The target was cysteine-S-conjugate beta-lyase from Flaviflexus.

Target sequence: MFDNITPESLRATASVKWTTYPNTIGMFIAELDFGVPPVVTEALTKRATNGALGYLTGALADDLRDATAELVERDYGWSIKPESVYLFPDVLATMRETLRHLATEGPVVVPTPAYMPFLGLPGEEGRELIEVPSTIVNGRWELDYEGIDSALSGGGLFVLCNPWNPVGRVLDRDELEKICEIVDMNNAYVFSDEIHAPHVFDGTHIPYATISTTAANHTVTATSTSKGWNTPGLKNAQLIVGEPFQEIIKAPAGLIERQISTVGVECAIAVYRDDSEWTKNVRDQLDQNRKTVTERINNIPGLSTIQSEGTYIAWIDASGIADKVDSPAQFFREHGVALTPGESCGKGYEDYLRLVYGTTTPILNEALDLMAQAVAGLNR

Starting minibinder sequence: RPVDLIDRIDDVDSMSEAELDELLEDNVQLFGEGFRRIFLSEAGDDTSPEAKRRAFRVMYIYMTLQ

Modelled complex:
């Protein structure tokens, strides 16, 4: 299915991932190298052929609300009213409006390592950011629940990313219940980014808002087709809003809805209702890739990783080479592999790397070979 | 008041070297020394305005497109 995909063909698409560092294998942006589901191509072609690129209609927007409700019920057993779904251009926009209108006071508490834009947005909105570093317990990355409780003592917003970019954890029910207790006791709120939910390999994705009425009432949940189905350029995301926030969000969300594209909405509907082999084939490739990355990285001296339970991201500890290189990310980039520097994911992670393995077996093995050769060169 | 790179990304190509240096310091103030470390890694030993503009475009990617 993916045999004709090469670095040359990917650079020709002029994507940010493949053109930012043109002499590298790009593994620093969470995009897939497998194109998009055929239903996306069909929807775009039909609209273009018919000249049907006018403004977004209320009927089409409502159909996406329906498709979102169908998806979360089908895949996660989550029953929601379609009118609780609000349409946004991306997940960052959902968090921005949450800060501006729903959780307007107190700190923004982000467990780290984290998705870098969640670390930047609080300061951009004039809010205090509190980072809560996480730890490895029994071979797994785990939240620091005491640190989170302390950080939320004045209220505020807890940012939950589950499945967890970049460490690849899929939180279980007991972990989600601990979060809910802490957030409730501190009269705080949750922004739950669940954009990676389509890619879970170990465990089961549980939407945070489903664990109890208490969780539902202090939570907004963000998702999109962009990571699961490789459509980030279509600029389409959904915010599923708990009952207490419905009246507050209507006016600001209504203004934002006027900024999203008809074709983005059409494609998201098609994706959420699709049951094609594309999704299965991509998931099988990603499951193979996460195992390959885990084995290969753990056999490179000075590098280690814990296998991802979900996402298509690997979080790499490079502390074993840190005394030999100034920046691990720069070092690997100079050797042909573009990775995300760990300090972008939070304070104290300078010796870590984020690797995105949403690619083909030949490209993945080439990147891993280059990394192994680069490290072998340090010992000569 | 420090000026966020996101608000000025469209202007980076027309900024003087002094403005680029001020923008870096503003974003280090907003986002911490990790911003500076990544920025300097992208620019390398090249202190030209062109290298700084490229480094800012990469920082914008990290701040927005992950």
């Amino acid at each position: 299915m993916f045999d004709n995909i090469t670095p040359e063909s990917l650079r020709a698409t002029a994507s940010v991932k493949w053109t930012t560092y043109p002499n590298t294998i790009g593994m620093f942006i969470a995009e897939l190298d497998f194109g998009v589901p055929p239903v996306v191509t069909e929807a775009l072609t039909k609209r273009a052929t018919n000249g049907a690129l006018g403004y977004l209609t209320g009927a089409l927007a409502d159909d996406l609300r329906d498709a979102t409700a169908e998806l979360v019920e089908r895949d996660y057993g989550w029953s929601i009213k379609p009118e609780s779904v609000y349409l946004f251009p991306d997940v960052l926009a959902t968090m921005r409006e949450t800060l501006r209108h729903l959780a307007t006071e107190g700190p923004v508490v982000v467990p780290t390592p984290a998705y870098m834009p969640f670390l930047g947005l609080p300061g951009e909105e004039g809010r205090e950011l509190i980072e809560v570093p996480s730890t490895i317990v029994n071979g797994r990355w785990e939240l620091d629940y005491e640190g989170i409780d302390s950080a939320l003592s004045g209220g505020g917003l807890f940012v939950l990313c589950n499945p967890w970019n970049p460490v690849g954890r899929v939180l279980d029910r007991d972990e989600l219940e601990k979060i809910c207790e802490i957030v409730d006791m501190n009269n705080a709120y949750v922004f739950s980014d669940e954009i990676h939910a389509p890619h879970v390999f170990d465990g089961t994705h549980i939407p945070y808002a489903t664990i109890s009425t208490t969780a539902a009432n202090h939570t907004v949940t963000a998702t999109s087709t962009s990571k699961g189905w490789n459509t980030p350029g279509l600029k389409n995301a959904q915010l599923i809003v708990g009952e207490p926030f419905q009246e507050i969000i209507k006016a600001p969300a209504g203004l934002i809805e006027r900024q999203i594209s008809t074709v983005g909405v059409e494609c998201a509907i098609a994706v959420y209702r699709d049951d094609s082999e594309w999704t299965k084939n991509v998931r099988d490739q990603l499951d193979q890739n996460r195992k390959t990355v885990t084995e290969r990285i753990n056999n490179i001296p000075g590098l280690s990783t814990i296998q991802s339970e979900g996402t298509y991201i690997a979080w790499i500890d490079a502390s074993g080479i840190a005394d030999k290189v100034d920046s691990p990310a720069q070092f690997f980039r100079e050797h042909g592999v573009a990775l995300t520097p760990g300090e972008s994911c939070g304070k104290g992670y300078e010796d870590y790397l984020r690797l995105v393995y949403g690619t083909t077996t030949p490209i993945l093995n080439e990147a891993l070979d280059l990394m192994a050769q680069a490290v072998a060169g340090l010992n000569r | 008041r420090p000026v966020d790179l996101i608000d000025r990304i469209d202007d980076v190509d027309s900024m003087s070297e002094a403005e680029l240096d001020e923008l870096l310091e503003d974003n280090v103030q907003l986002f911490g020394e990790g911003f500076r470390r990544i920025f300097l890694s992208e620019a390398g030993d090249d202190t030209s305005p062109e290298a700084k503009r490229r480094a800012f475009r990469v920082m914008y990617i990290y701040m927005t497109l992950q």

Every structure and binding effect described here was predicted by computation, not measured.

The first variant was L65R+Q66L. In the starting binder, Leu65 rested against target Val16, while Gln66 touched target Tyr115 and hydrogen-bonded to Arg354. Given these substitutions, the binder was predicted to bind about as well as before. Arg65 only grazed target Ile29, but Leu66 lay against target Phe28, Tyr115, Met116 and Thr340 and formed a backbone hydrogen bond with Ala30. The new contacts may have offset those lost. The starting sequence remained the working design.

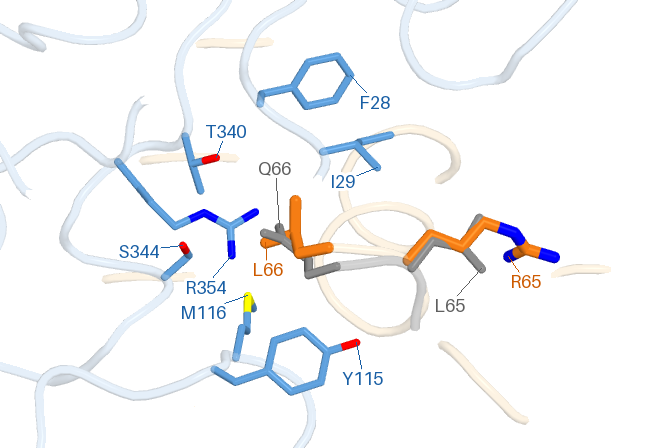
L65R+Q66L is shown near target Phe28, Ile29, Tyr115 and Arg354, with old side chains gray, new ones orange and target residues blue. Throughout, dashed lines are the polar contacts of just the one model drawn; only those that persist from model to model count as bonds in the text.

R37H+Y62V altered the binder's third and fourth helices. Arg37 had formed a salt bridge with target Glu343, touched Glu350 and hydrogen-bonded to the Asp326 backbone. Binder Tyr62 had hydrogen-bonded to target Tyr21 and contacted Phe28, Met116 and Pro341. The model expected binding to fall, and the pair was dropped. The variant could not be placed reliably, but histidine plausibly lacked the reach and charge for the acidic patch, and valine offered neither ring nor hydroxyl.

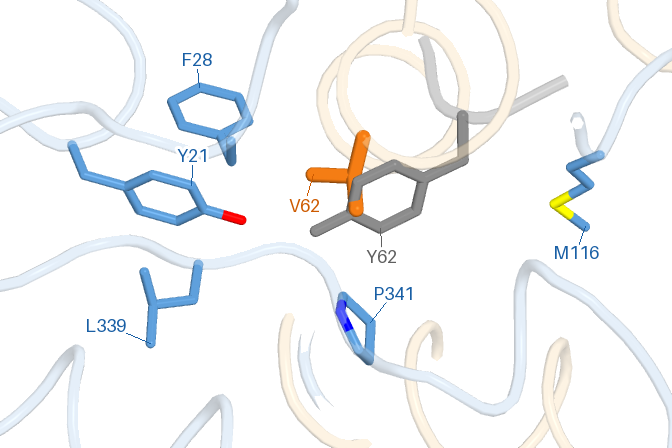
Y62V is shown with target Tyr21, Phe28, Met116 and Pro341.

I6R+M63V replaced two peripheral binder residues. Ile6, in the first helix, had brushed target Glu124, and Met63, in the fourth, had skimmed target Met116, Pro117 and Glu124. The variant showed a predicted gain in affinity and became the working design. Arg6 formed a salt bridge with target Glu124, despite lying near the like charge of Arg96, and Val63 settled against target Met116. Binder Phe31 also reached that methionine, while binder Tyr62 left it. Charge pairing, closer nonpolar packing or both could have helped.

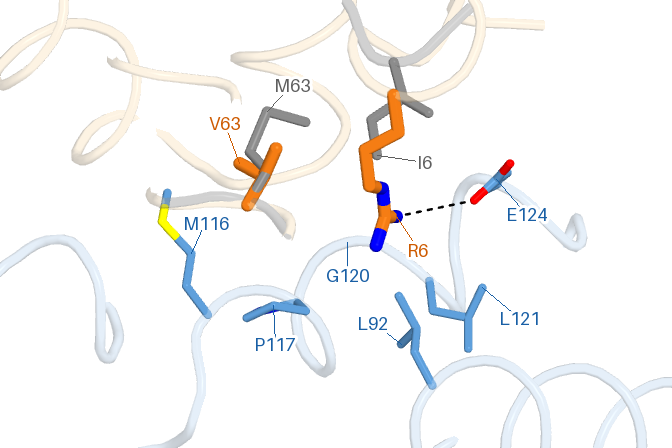
I6R+M63V is shown with target Met116, Pro117 and Glu124.

F31Y added a hydroxyl to a ring in the binder's second helix that lay against target Met116 and Gly120. With this substitution, the binder was expected to bind better, and it was carried forward. Tyr31 touched the same residues, so the contacts did not explain the gain.

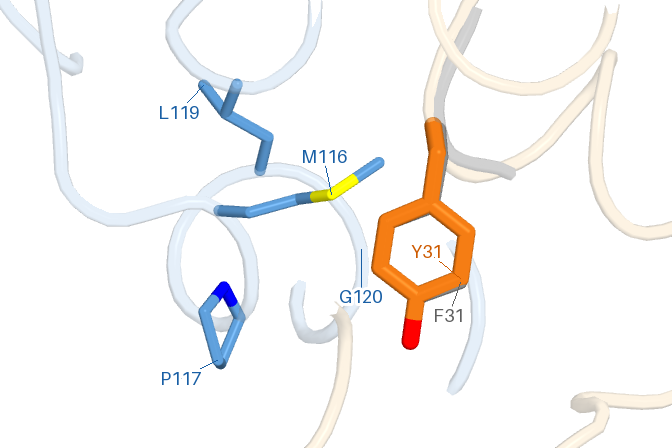
F31Y is shown with target Met116, Pro117, Leu119 and Gly120.

R1S+L30A shortened the binder's N-terminal Arg1, which had touched target Gly126, and its second-helix Leu30, which had covered target Gly123. Modelled binding fell, and neither substitution was kept. Ser1 made no lasting contact, and Ala30 scarcely reached target Leu119 and Gly120. Binder Phe35, Ile61 and Gln66 also lost contacts, suggesting that the smaller side chains changed how the binder sat.

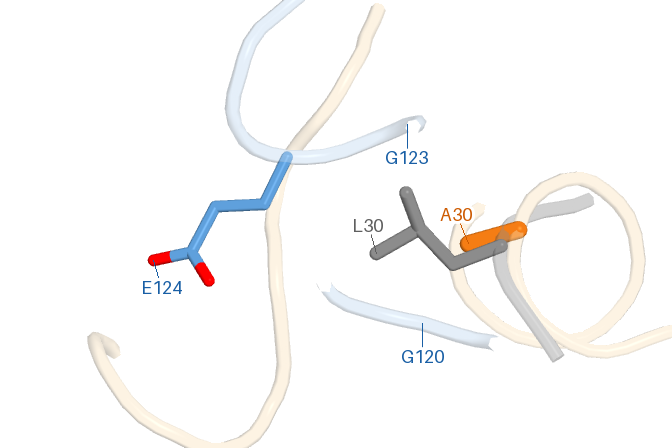
L30A is shown with target Gly120, Gly123 and Glu124.

S41Q+E42Y changed neighbours in the binder's third helix. Ser41 had hydrogen-bonded to target Gln330, while Glu42 had made a hydrogen bond to target Tyr21 and a salt bridge with Arg333. The variant showed a large loss in predicted affinity, so the working design stood. No dependable arrangement of the complex emerged. Removing the negative charge or crowding this polar patch with larger side chains might have been responsible.

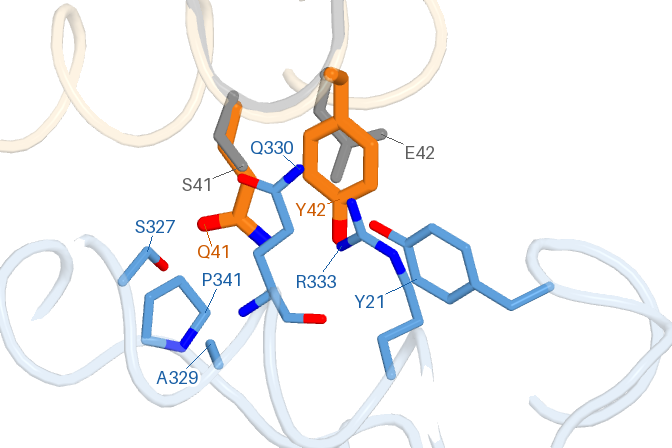
S41Q+E42Y is laid onto the working design's pose, beside target Tyr21, Gln330 and Arg333.

I38R replaced a third-helix isoleucine that nestled against target Pro341, Glu343 and Ser344. Given arginine here, the binder was predicted to bind far worse, and Ile38 was retained. The variant's position on the target was uncertain. Although target Glu343 offered an opposite charge, the site probably suited a compact nonpolar group better than a long charged one.

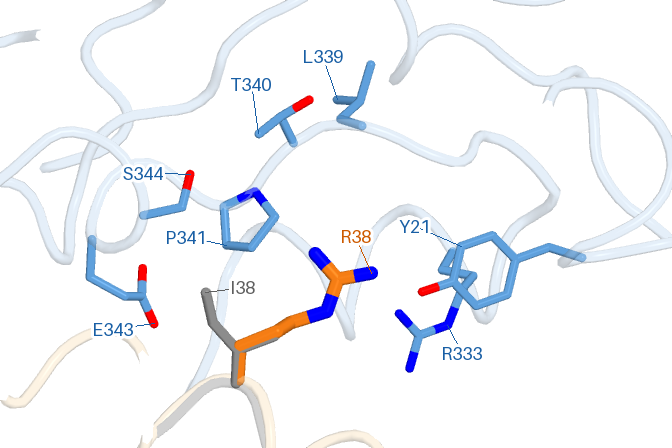
I38R is superimposed on the working design's pose, near target Pro341, Glu343 and Ser344.

In R1F+F35V, the binder residues replaced were Arg1, which touched target Gly126, and the third helix's Phe35, which leaned on target Met116. The model expected binding to fall steeply, and the variant was set aside. Its contacts could not be assigned with confidence. Losing the ring beside the methionine was a possible cause, though inseparable from the change at the terminus.

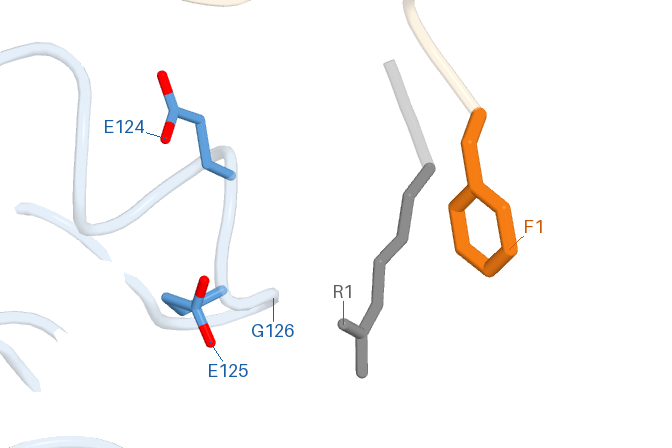
R1F is shown with target Glu124, Glu125 and Gly126.

D4H+L65Y altered the loops at both ends of the binder. Asp4 had sat against target Glu124, a like charge, and Leu65 against target Val16. Computed affinity rose, making this the working design. His4 and Tyr65 kept the same partners. Elsewhere, binder Tyr31 reached target Leu119, while binder Phe35 and Ile61 lost contact with target Met116 and Ile29, respectively. Relief of charge repulsion was a reasonable explanation, although the larger ring at position 65 may have contributed.

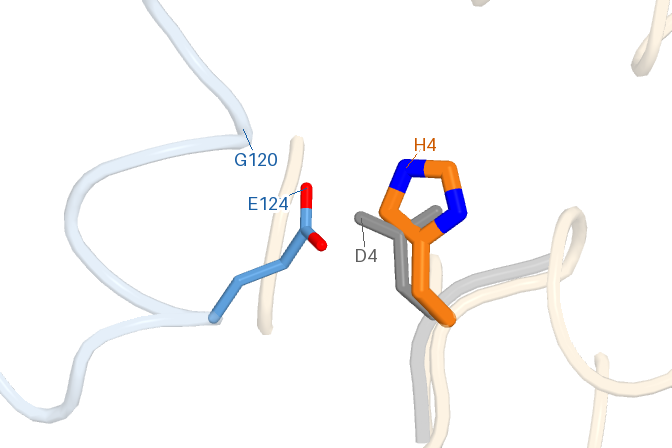
D4H is shown with target Gly120 and Glu124.

Y31W enlarged the binder ring that now spanned target Met116, Leu119 and Gly120. With tryptophan, the binder was expected to bind much worse, so Tyr31 stayed. Trp31 still touched target Met116 and Gly120 but not Leu119, and binder Leu30 and Tyr62 lost contact with target Glu124 and Thr340, respectively. Since both phenylalanine and tyrosine had been accommodated, the fused rings may have been too bulky to sit well against this target helix.

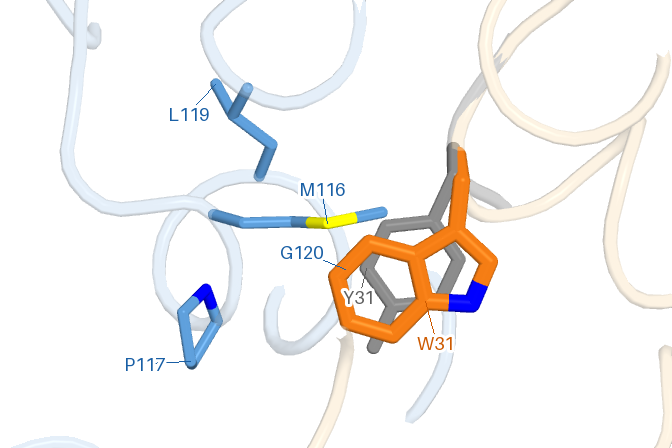
Y31W is shown with target Met116, Pro117, Leu119 and Gly120.

R1K+H4S changed the binder's N-terminal loop, where Arg1 no longer had a steady partner and His4 rested on target Glu124. The model expected binding to rise, and both substitutions entered the working design. Lys1 only brushed that glutamate, but Ser4 packed against it and hydrogen-bonded to it, and binder Tyr31 gained a hydrogen bond to it too. Hydroxyl donors around the carboxylate probably helped, though the serine was not tested alone.

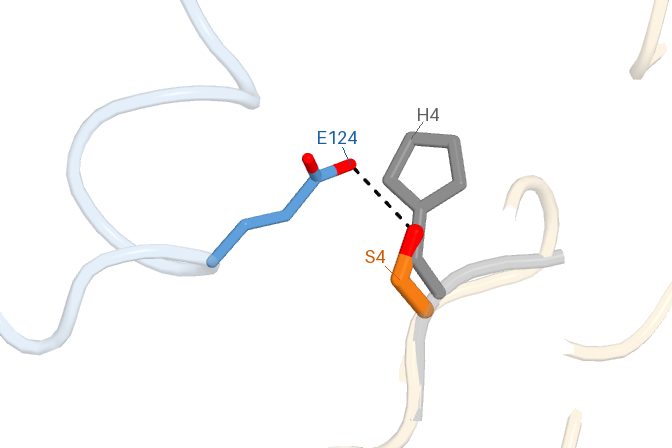
H4S is shown with target Glu124.

Y62M+V63M placed two methionines in the binder's fourth helix. Tyr62 had hydrogen-bonded to target Tyr21 and touched Phe28 and Pro341, while Val63 had pressed against target Met116. The variant showed a predicted loss in affinity and was not kept. Met62 retained only target Pro341, and Met63 made glancing contact with target Met116, Pro117 and Glu124. Flexible chains seemed poor replacements for the hydrogen-bonding ring and the compact valine.

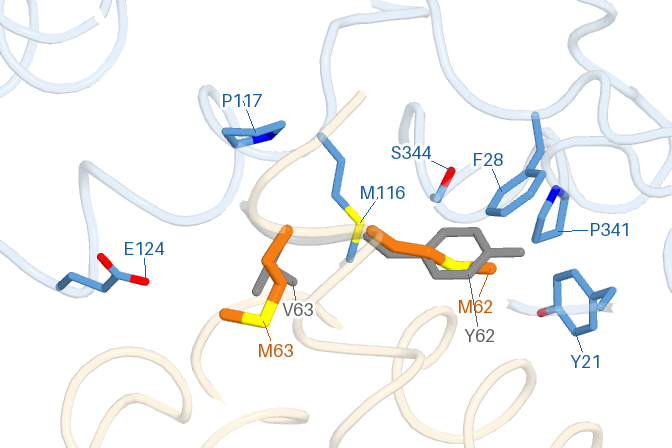
Y62M+V63M is shown with target Tyr21, Phe28, Met116 and Pro341.

R6K+E42Y changed two charged binder residues. Arg6 had paired with target Glu124, and Glu42 had paired with target Arg333 while hydrogen-bonding to Tyr21. Given these substitutions, the binder was predicted to bind worse, leaving the working design unchanged. Lys6 preserved its salt bridge, whereas Tyr42 still touched target Tyr21 but made neither polar interaction. Binder Ser41 also lost its hydrogen bond to target Gln330. This pointed to position 42, as did the earlier variant containing E42Y, although neither isolated it.

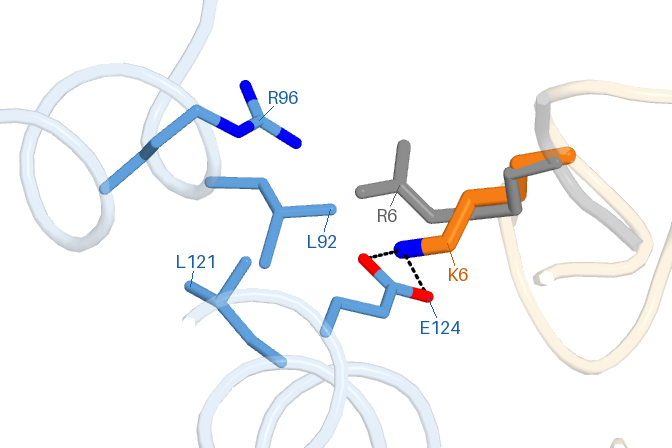
R6K is shown with target Leu92, Arg96, Leu121 and Glu124.

The best design overall was the one produced by R1K+H4S. It differed from the start by R1K+D4S+I6R+F31Y+M63V+L65Y and was predicted to bind far better, with a confidently modelled interface.

Final sequence: KPVSLRDRIDDVDSMSEAELDELLEDNVQLYGEGFRRIFLSEAGDDTSPEAKRRAFRVMYIYVTYQ

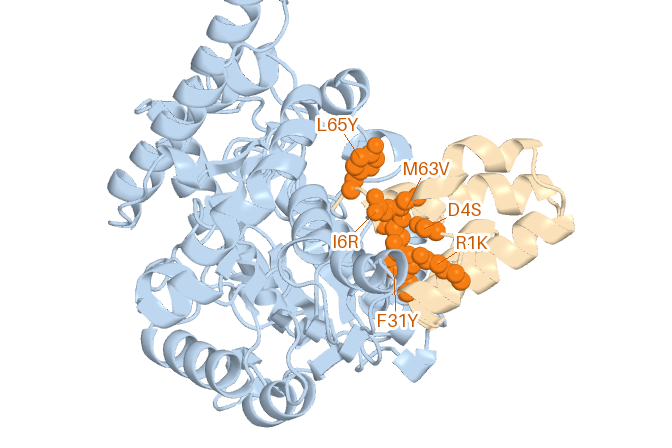
The final complex is shown with the target pale blue, the binder pale orange and the side chains that differ from the start as orange spheres.

Against this target, the predictions favored surrounding its Glu124 with complementary binder groups: a small hydrogen-bond donor rather than an acid at position 4, a positive charge at 6 and tyrosine at 31. Along the same target helix, they favored nonpolar packing from binder Leu30, the Tyr31 ring and a compact Val63.

The rest of the favored interface was present from the start. Binder Arg37 and Glu42 supplied opposite charges for target Glu343 and Arg333, and binder Ser41 offered a small polar partner for target Gln330. Binder Ile38 and Tyr62 covered target Pro341, with the tyrosine also hydrogen-bonding to target Tyr21. Binder Ile61 lay against target Val16 and Thr20 but was never varied, while binder positions 65 and 66 appeared tolerant of change.

The predictions most clearly disfavored tryptophan at binder position 31 and arginine at 38, each tested alone. Paired substitutions argued, less directly, against shrinking binder Leu30 or Phe35, removing the charges at 37 or 42, or giving up the tyrosine at 62.